Mutations in a minibinder directed at an archaeal VapC toxin

A lone histidine sits among the arginines, leucines and small side chains of a helical surface on the target, an archaeal VapC family toxin of a type II toxin-antitoxin system. A 78-residue minibinder was modelled against this surface. Every structure and effect described here was predicted, and none was measured.

Target sequence: MALVGCLDTRFYFAHAQDEASWTRKVVNEASHRGSLIVSSTITIAELVSAMGTTAGLETTQLRVNSARLAGVNFIPLSEKIASKAGEMILKNSDLPLADAVIAATALDLTRGRVYTDDPHFQKITGIHVVWGRT

Starting binder sequence: MKEKIKEITEMYLRMRGFSSSLYRLDIYDAGGKLNVDVEFFGNAATESDMEKIKKDLMDFFTFQFEDPEEAVKITVRN

The two are predicted to dock like this:
């Protein structure tokens, strides 16, 4: 099964839960031929800041490395993606910067598919939110 | 897969403060599972350390396996 998708911070929190087996199926697809599973590097910043007192920097880095070893590609914030994220915020001024960067990454690489339960993504043209299934 | 699991395990143990001189790591296929055997020399790790290591490794292995409890057997001992 060829799967494309961009994983936001909400996905990684769900993956950490024992009862979120669907997330493990998504991550397992990252190593399959023809699939493309990505995260923005801005998601690393969100993971560190959200997990700081409970997990710390080294643990978060190990989680990122574990995802990368499974086949998840971490995409840096390029000028092209940054510019598109800014355009999205001009159109929807309430859109947080991190969400705009993630959405722009998904539009560029995963046909707009984003694994999230965050409602901010539903108002972005071309974005297709996926949650609870592959 | 063995190399990925070895890398994750060694990184985790280093994060916990255990240098490679304090343990032997053996990763092998047996009983239909990937076996990850961590043997600490002497009294380098307490029973509490060993219990936490096993739990944490199982959690990190959820990135490599859909169901690590069915795919992997982790033994941490001294």
């Amino acid at each position: 099964m060829a799967l494309v998708g961009c994983l936001d911070t909400r996905f990684y929190f769900a993956h950490a839960q024992d009862e979120a087996s669907w997330t493990r199926k998504v991550v397992n697809e990252a190593s399959h031929r023809g699939s493309l599973i990505v995260s923005s590097t801005i998601t690393i910043a969100e993971l560190v800041s959200a997990m700081g007192t409970t997990a710390g920097l080294e643990t978060t880095q190990l989680r990122v490395n574990s995802a990368r070893l499974a086949g998840v590609n971490f995409i840096p914030l390029s000028e092209k993606i940054a510019s598109k994220a800014g355009e999205m915020i001009l159109k929807n001024s309430d859109l947080p910067l991190a969400d705009a960067v993630i959405a722009a990454t998904a539009l560029d690489l995963t046909r707009g598919r984003v694994y999230t339960d965050d409602p901010h993504f539903q108002k972005i043209t071309g974005i297709h939110v996926v949650w609870g299934r592959t | 897969m063995k190399e990925k699991i070895k890398e994750i395990t060694e990184m985790y143990l280093r994060m916990r403060g255990f240098s490679s001189s304090l343990y032997r790591l053996d990763i092998y296929d047996a009983g239909g599972k990937l076996n990850v055997d961590v043997e600490f020399f002497g009294n380098a790790a307490t029973e509490s350390d060993m219990e936490k290591i096993k739990k944490d490794l199982m959690d990190f292995f959820t990135f490599q396996f859909e169901d690590p409890e069915e795919a992997v057997k982790i033994t941490v001992r001294n």

At the start, the binder's first helix lay against target E58, L62, N65 and L69. Its second helix and the following loop reached target H15, R24, K25 and the stretch from L62 to A70. In each round, a script mutated the best design so far, called the reference, and the variant was compared with it. All mutated positions belong to the binder.

Round 1 introduced T62→S/E66→P, and the variant was predicted to bind worse. In the second helix, T62 had made a backbone hydrogen bond to target H15 and rested against R24, while loop residue E66 had a backbone hydrogen bond to target R24 and touched K25. The variant could not be placed reliably. Serine lacks threonine's methyl group and proline restricts the backbone, so either might have unsettled this region.

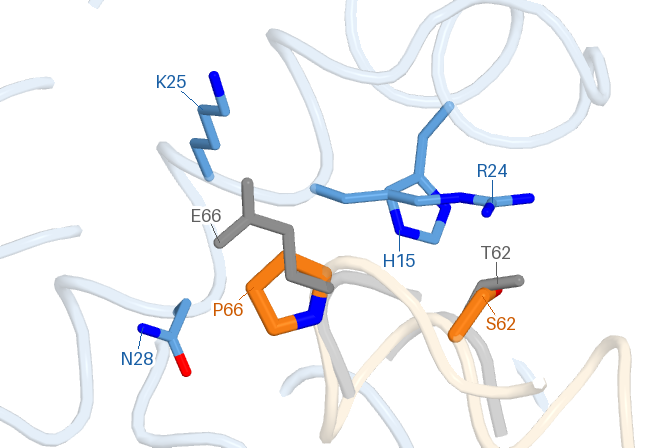
T62→S/E66→P near target H15, R24, K25 and N28, with old side chains in gray, new ones in orange and target residues in blue. Here and below, any dashes link polar atoms that lie close in one sampled model; the text counts only contacts that most of the models share.

With K4→I/F60→Y in round 2, predicted affinity was essentially unchanged, and the reference was retained. In the first helix, isoleucine only grazed target L69, where lysine had packed and hydrogen-bonded to the backbone. In the second, tyrosine lay against target L62 and R63 just as phenylalanine had, suggesting that the shared aromatic ring was sufficient there.

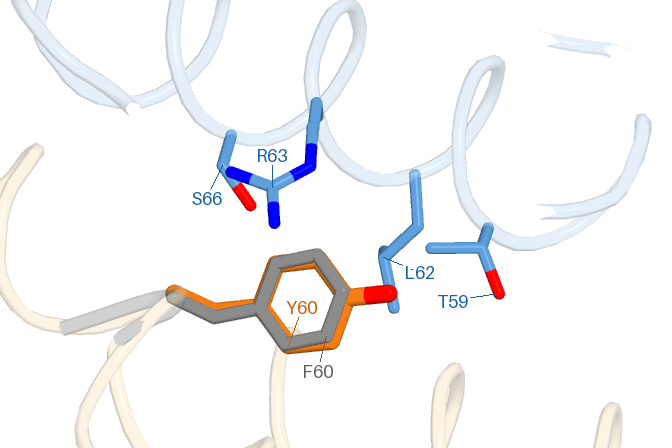
F60→Y with target T59, L62, R63 and S66.

Round 3 combined M15→K/E66→P, which was expected to reduce affinity. M15, in the first helix, had rested against target E58. Lysine might in principle pair with that acid, but no dependable binding arrangement emerged. The proline shared with round 1 became a suspect, although it had not been tested alone.

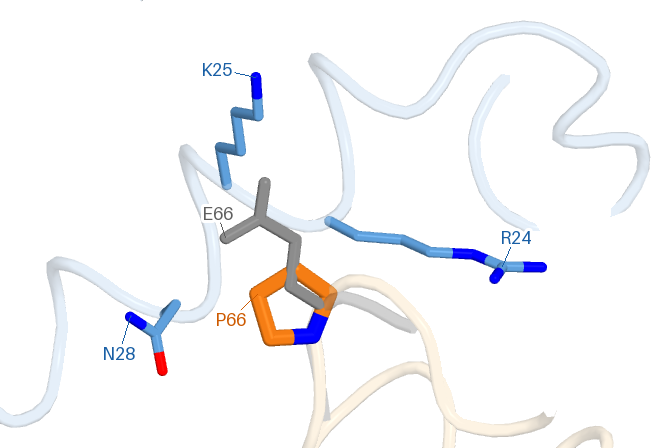
E66→P beside target R24, K25 and N28.

In round 4, Y12→D left the modelled interface about as good as before, and it was not adopted. Aspartate at this first-helix position still met target L62, as tyrosine had. Since a small acid could stand in for a large ring, this contact apparently depended little on the side chain's character.

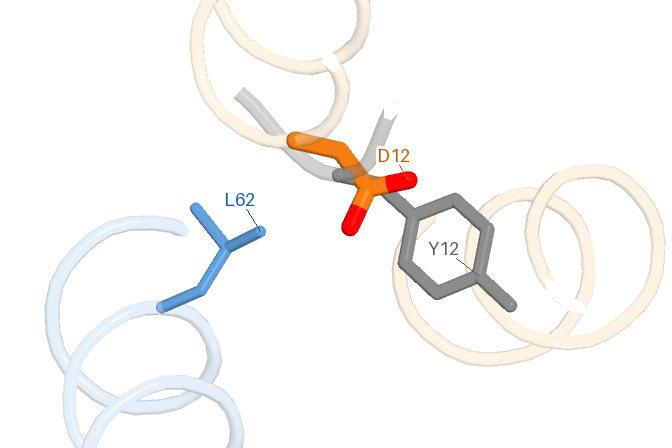
Y12→D next to target L62.

Round 5 tested T62→Y/F63→Y, and predicted affinity decreased. F63, in the second helix, had nestled among target H15, R63, S66 and A67, beside the contacts of binder T62 with target H15 and R24. The variant's position on the target was uncertain. A bulky ring at 62 or an added hydroxyl at 63 may have crowded the site, but the two effects could not be separated.

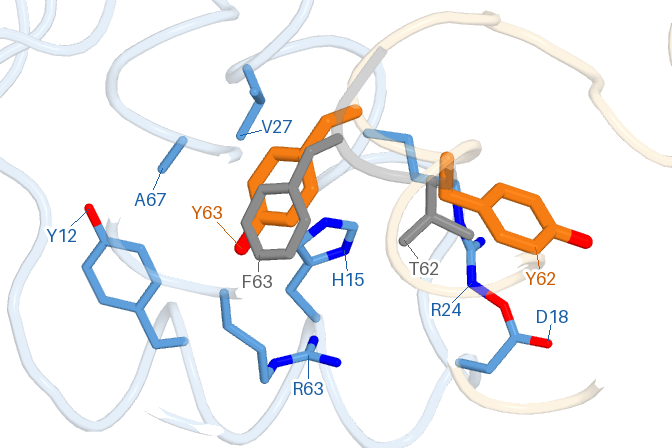
T62→Y/F63→Y among target Y12, H15, D18, R24, V27, R63 and A67.

I8→A/E66→L, in round 6, was predicted to bind far better and became the reference. Leucine kept the loop's backbone hydrogen bond to target R24 and packed against R24, K25 and N28, plausibly using the nonpolar stems of the basic side chains. In the first helix, alanine gave up isoleucine's contact with target L69 and only brushed L62. Binder Y12 and R16 gained target E58 and binder M15 reached Q61, while binder M11 lost its packing on target L62 and N65, and binder F60 left R63. The smaller residue may have let the helix settle differently, though neither mutation could be credited alone.

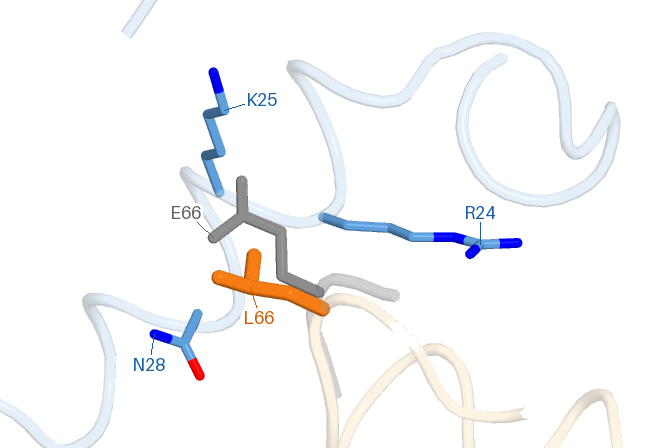
E66→L with target R24, K25 and N28.

After F63→Y/Q64→F in round 7, the modelled interface deteriorated sharply. In the reference, F63 occupied a pocket of target Y12, H15, V27, R63, S66 and A67. Its helical neighbor Q64 hydrogen-bonded to target S66 and touched L69. No trustworthy complex was obtained for the variant. The pocket may have had no room for a hydroxyl, and phenylalanine at 64 could not supply glutamine's side-chain hydrogen bonds.

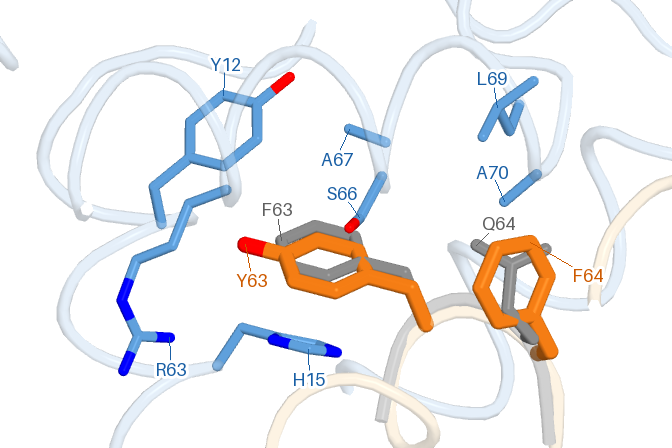
F63→Y/Q64→F with target Y12, H15, R63, S66, A67, L69 and A70.

The round 8 variant, F60→Q/F65→L, was predicted to bind much worse. F60 had covered target L62, S66 and L69, with a backbone hydrogen bond to S66. Glutamine offered a hydrogen bond to S66 but none of that packing, and the first helix lost contacts with target E58 and L69 while gaining others at L62 and N65. Loop position 65 hardly reached target R24 with either side chain, so uncovering the leucines at position 60 seemed the likelier cause.

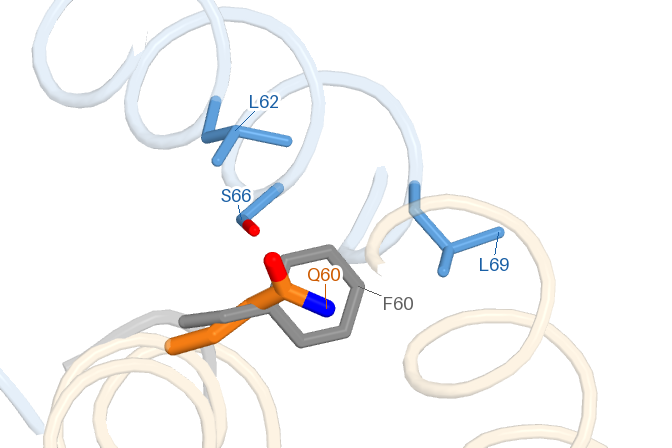
F60→Q beside target L62, S66 and L69.

Round 9 brought F60→L/L66→P, and predicted affinity fell steeply, leaving no reliable placement of the binder. Leucine was still nonpolar but lacked the broad ring that had spanned target L62, S66 and L69. Proline displaced the leucine lying against target R24, K25 and N28. Either change, or both, could have been responsible.

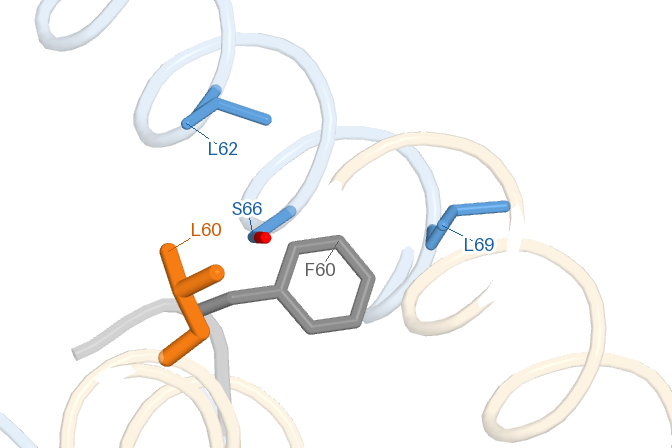
F60→L near target L62, S66 and L69.

In round 10, Q64→F alone was expected to reduce affinity greatly. The ring lay against target L69 and A70, but glutamine's hydrogen bonds to S66 disappeared. Binder F60 also lost its backbone hydrogen bond to target S66 and its contact with L69. In this setting, the new nonpolar contact evidently did not make up for those losses.

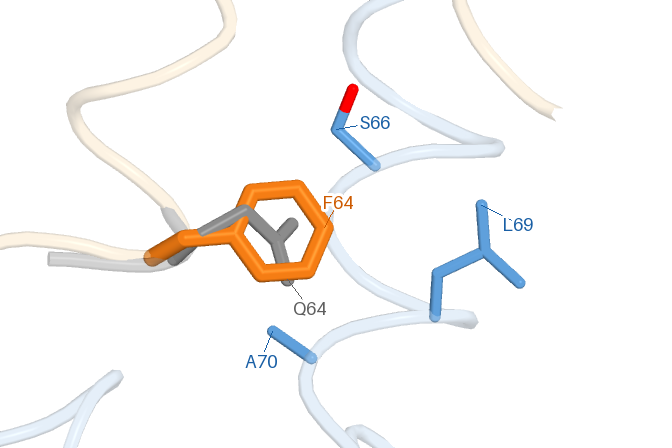
Q64→F with target S66, L69 and A70.

Predicted affinity increased with M11→E in round 11, and the mutation was carried forward. Methionine in the first helix had only skimmed target N65, and glutamate made no lasting contact, while binder R16 gained a salt bridge to target E58. The benefit was probably indirect, perhaps because a charged residue suited a position that was no longer packed against the target.

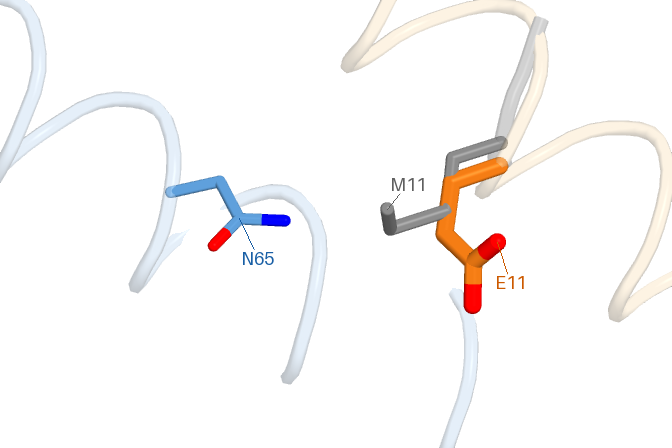
M11→E near target N65.

Round 12 added K2→I/I5→Y, and the modelled interface improved, making this variant the reference. Both positions lie early in the first helix. I5 had been marginally in touch with target L69, neither new side chain engaged the target steadily, and the salt bridge from binder R16 to target E58 was lost. The contacts did not explain the gain.

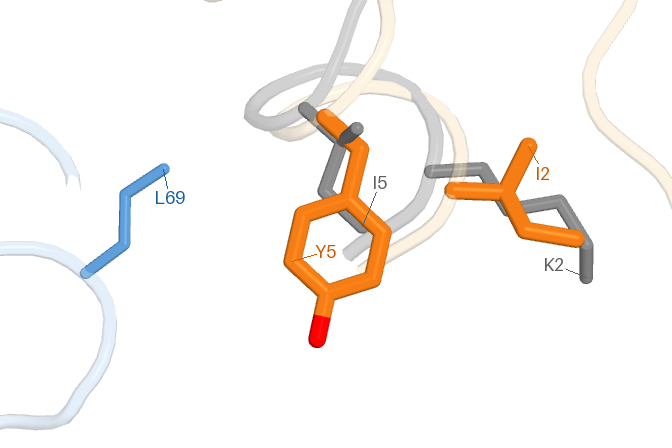
K2→I/I5→Y with target L69.

A8→F/D67→Y, in round 13, was predicted to bind far worse and yielded no credible complex. A8 had sat just within reach of target L62, N65 and L69, and loop residue D67 at the fringe of target R24. A large ring at position 8 could have pushed the first helix away, consistent with round 6, although the loop mutation may also have contributed.

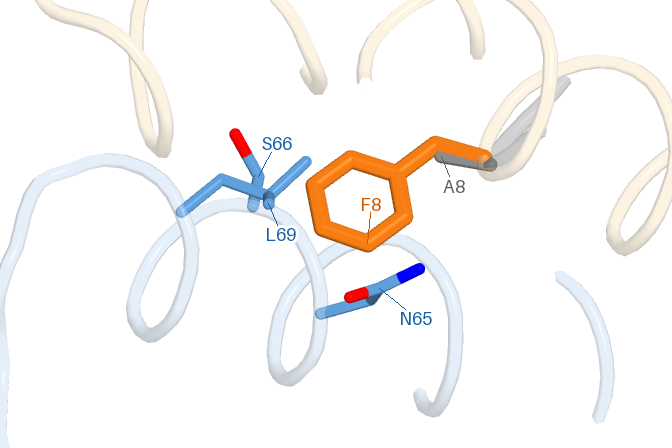
A8→F, with the variant laid onto the earlier design's pose, near target N65, S66 and L69.

Round 14 applied Q64→F to the current reference, and predicted affinity decreased markedly. Phenylalanine rested on target S66, L69 and A70. As in round 10, the hydrogen bonds to target S66 from binder Q64 and from the backbone of binder F60 were lost, which may again have outweighed the packing.

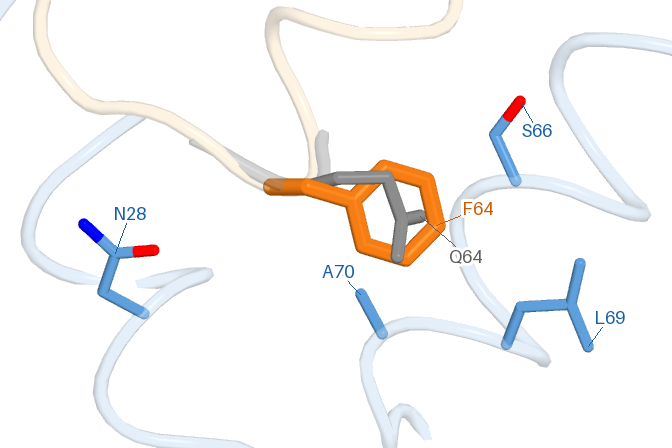
Q64→F with target N28, S66, L69 and A70.

In round 15, T9→M/Q64→F was expected to enhance affinity, and both mutations entered the reference. F64 again traded hydrogen bonds to target S66 for packing on S66, L69 and A70. This time binder F60 kept its backbone hydrogen bond, although binder L66 slipped from target N28. Only M9 distinguished this variant from that of round 14, yet neither threonine nor methionine there steadily touched the target. Methionine favors helices more than threonine does and may have adjusted the binder's own packing so that F64 fitted.

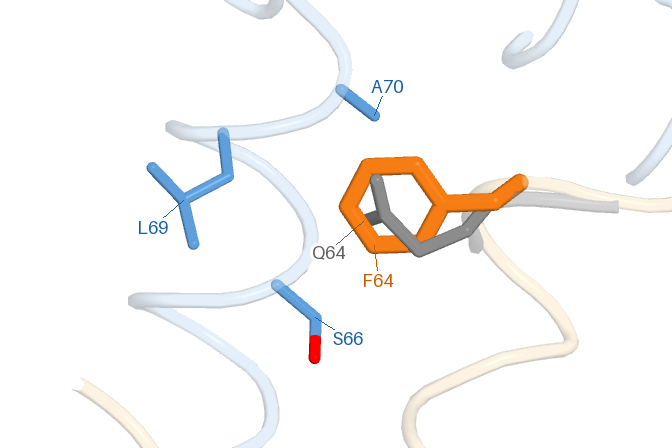
Q64→F beside target S66, L69 and A70.

The modelled interface deteriorated greatly with F60→H/F64→I in round 16. Histidine still met target L62 and hydrogen-bonded to S66, but no longer reached L69. Isoleucine kept only target A70, giving up S66 and L69. Binder L66 regained target N28, but the smaller side chains together left target L69 without either phenylalanine, a plausible reason for the decline.

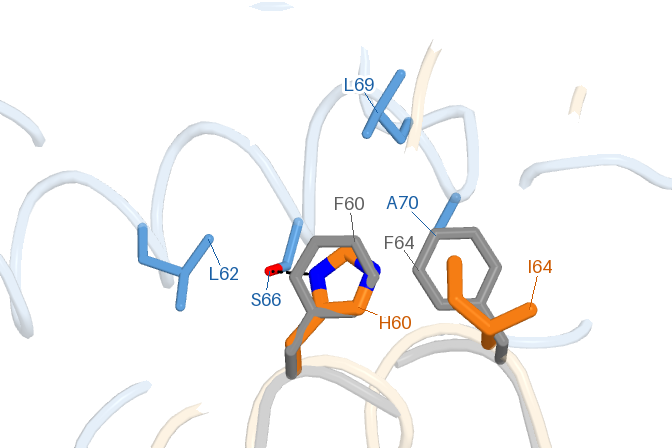
F60→H/F64→I with target L62, S66, L69 and A70.

Round 17 tested F63→R, which was predicted to bind much worse. Arginine retained most of the pocket contacts and hydrogen-bonded to target S66, but it lost target Y12 and brought a positive charge close to target R63. Binder T62 also lost its backbone hydrogen bond to target H15. Charge repulsion and a poorer fit probably outweighed a new salt bridge between binder D59 and target R63.

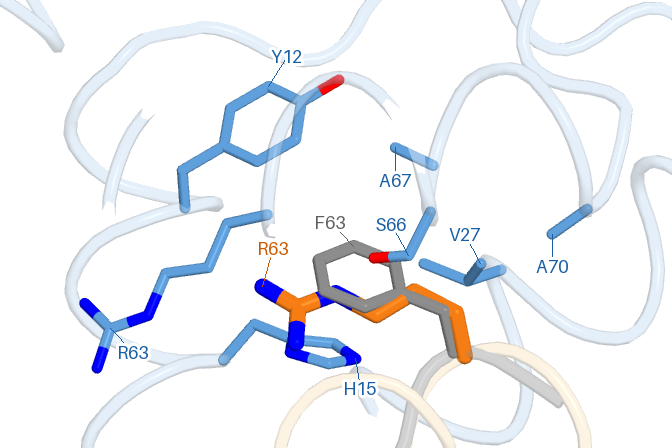
F63→R among target Y12, H15, V27, R63, S66, A67 and A70.

The best design overall was that of round 15, carrying K2→I/I5→Y/I8→A/T9→M/M11→E/Q64→F/E66→L. Its interface was modelled with confidence, and it was predicted to bind far better than the starting design.

Final binder sequence: MIEKYKEAMEEYLRMRGFSSSLYRLDIYDAGGKLNVDVEFFGNAATESDMEKIKKDLMDFFTFFFLDPEEAVKITVRN

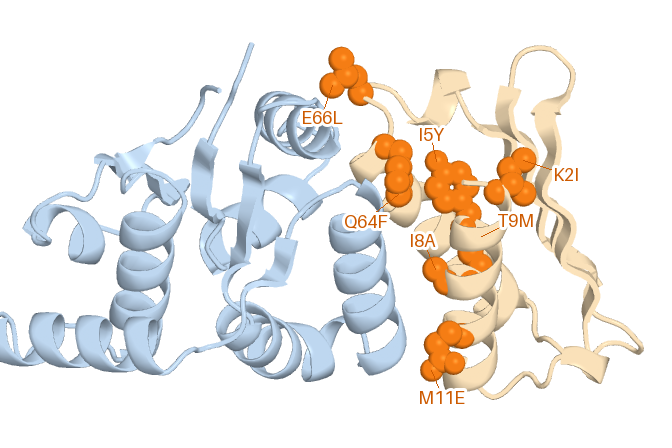
The whole final complex, with the target in pale blue, the binder in pale orange and side chains that differ from the start as orange spheres.

For this target, the predictions favored an interface centered on the binder's second helix. Position 63 was best served by phenylalanine in the pocket around target Y12, H15, V27 and R63, and position 60 by a large aromatic ring over target L62, S66 and L69, with tyrosine tolerated in the starting context. Position 64 suited either glutamine bonding to target S66 or, only together with binder M9, phenylalanine covering target L69 and A70. Binder T62 and L66 held backbone hydrogen bonds to target H15 and R24, respectively, with the leucine adding nonpolar contact along R24 and K25. Around this core, binder K52 and D56 hydrogen-bonded to target T59, and binder Y12, M15 and R16 lay against target E58. The first helix did well with a small residue at 8 and glutamate at 11.

The predictions argued most directly against arginine at binder position 63 and against phenylalanine at 64 without M9. Proline at 66, tyrosine at 63, replacements of T62, smaller side chains at 60 and a bulky ring at 8 also appeared only in variants predicted to bind worse, although each was accompanied by another mutation.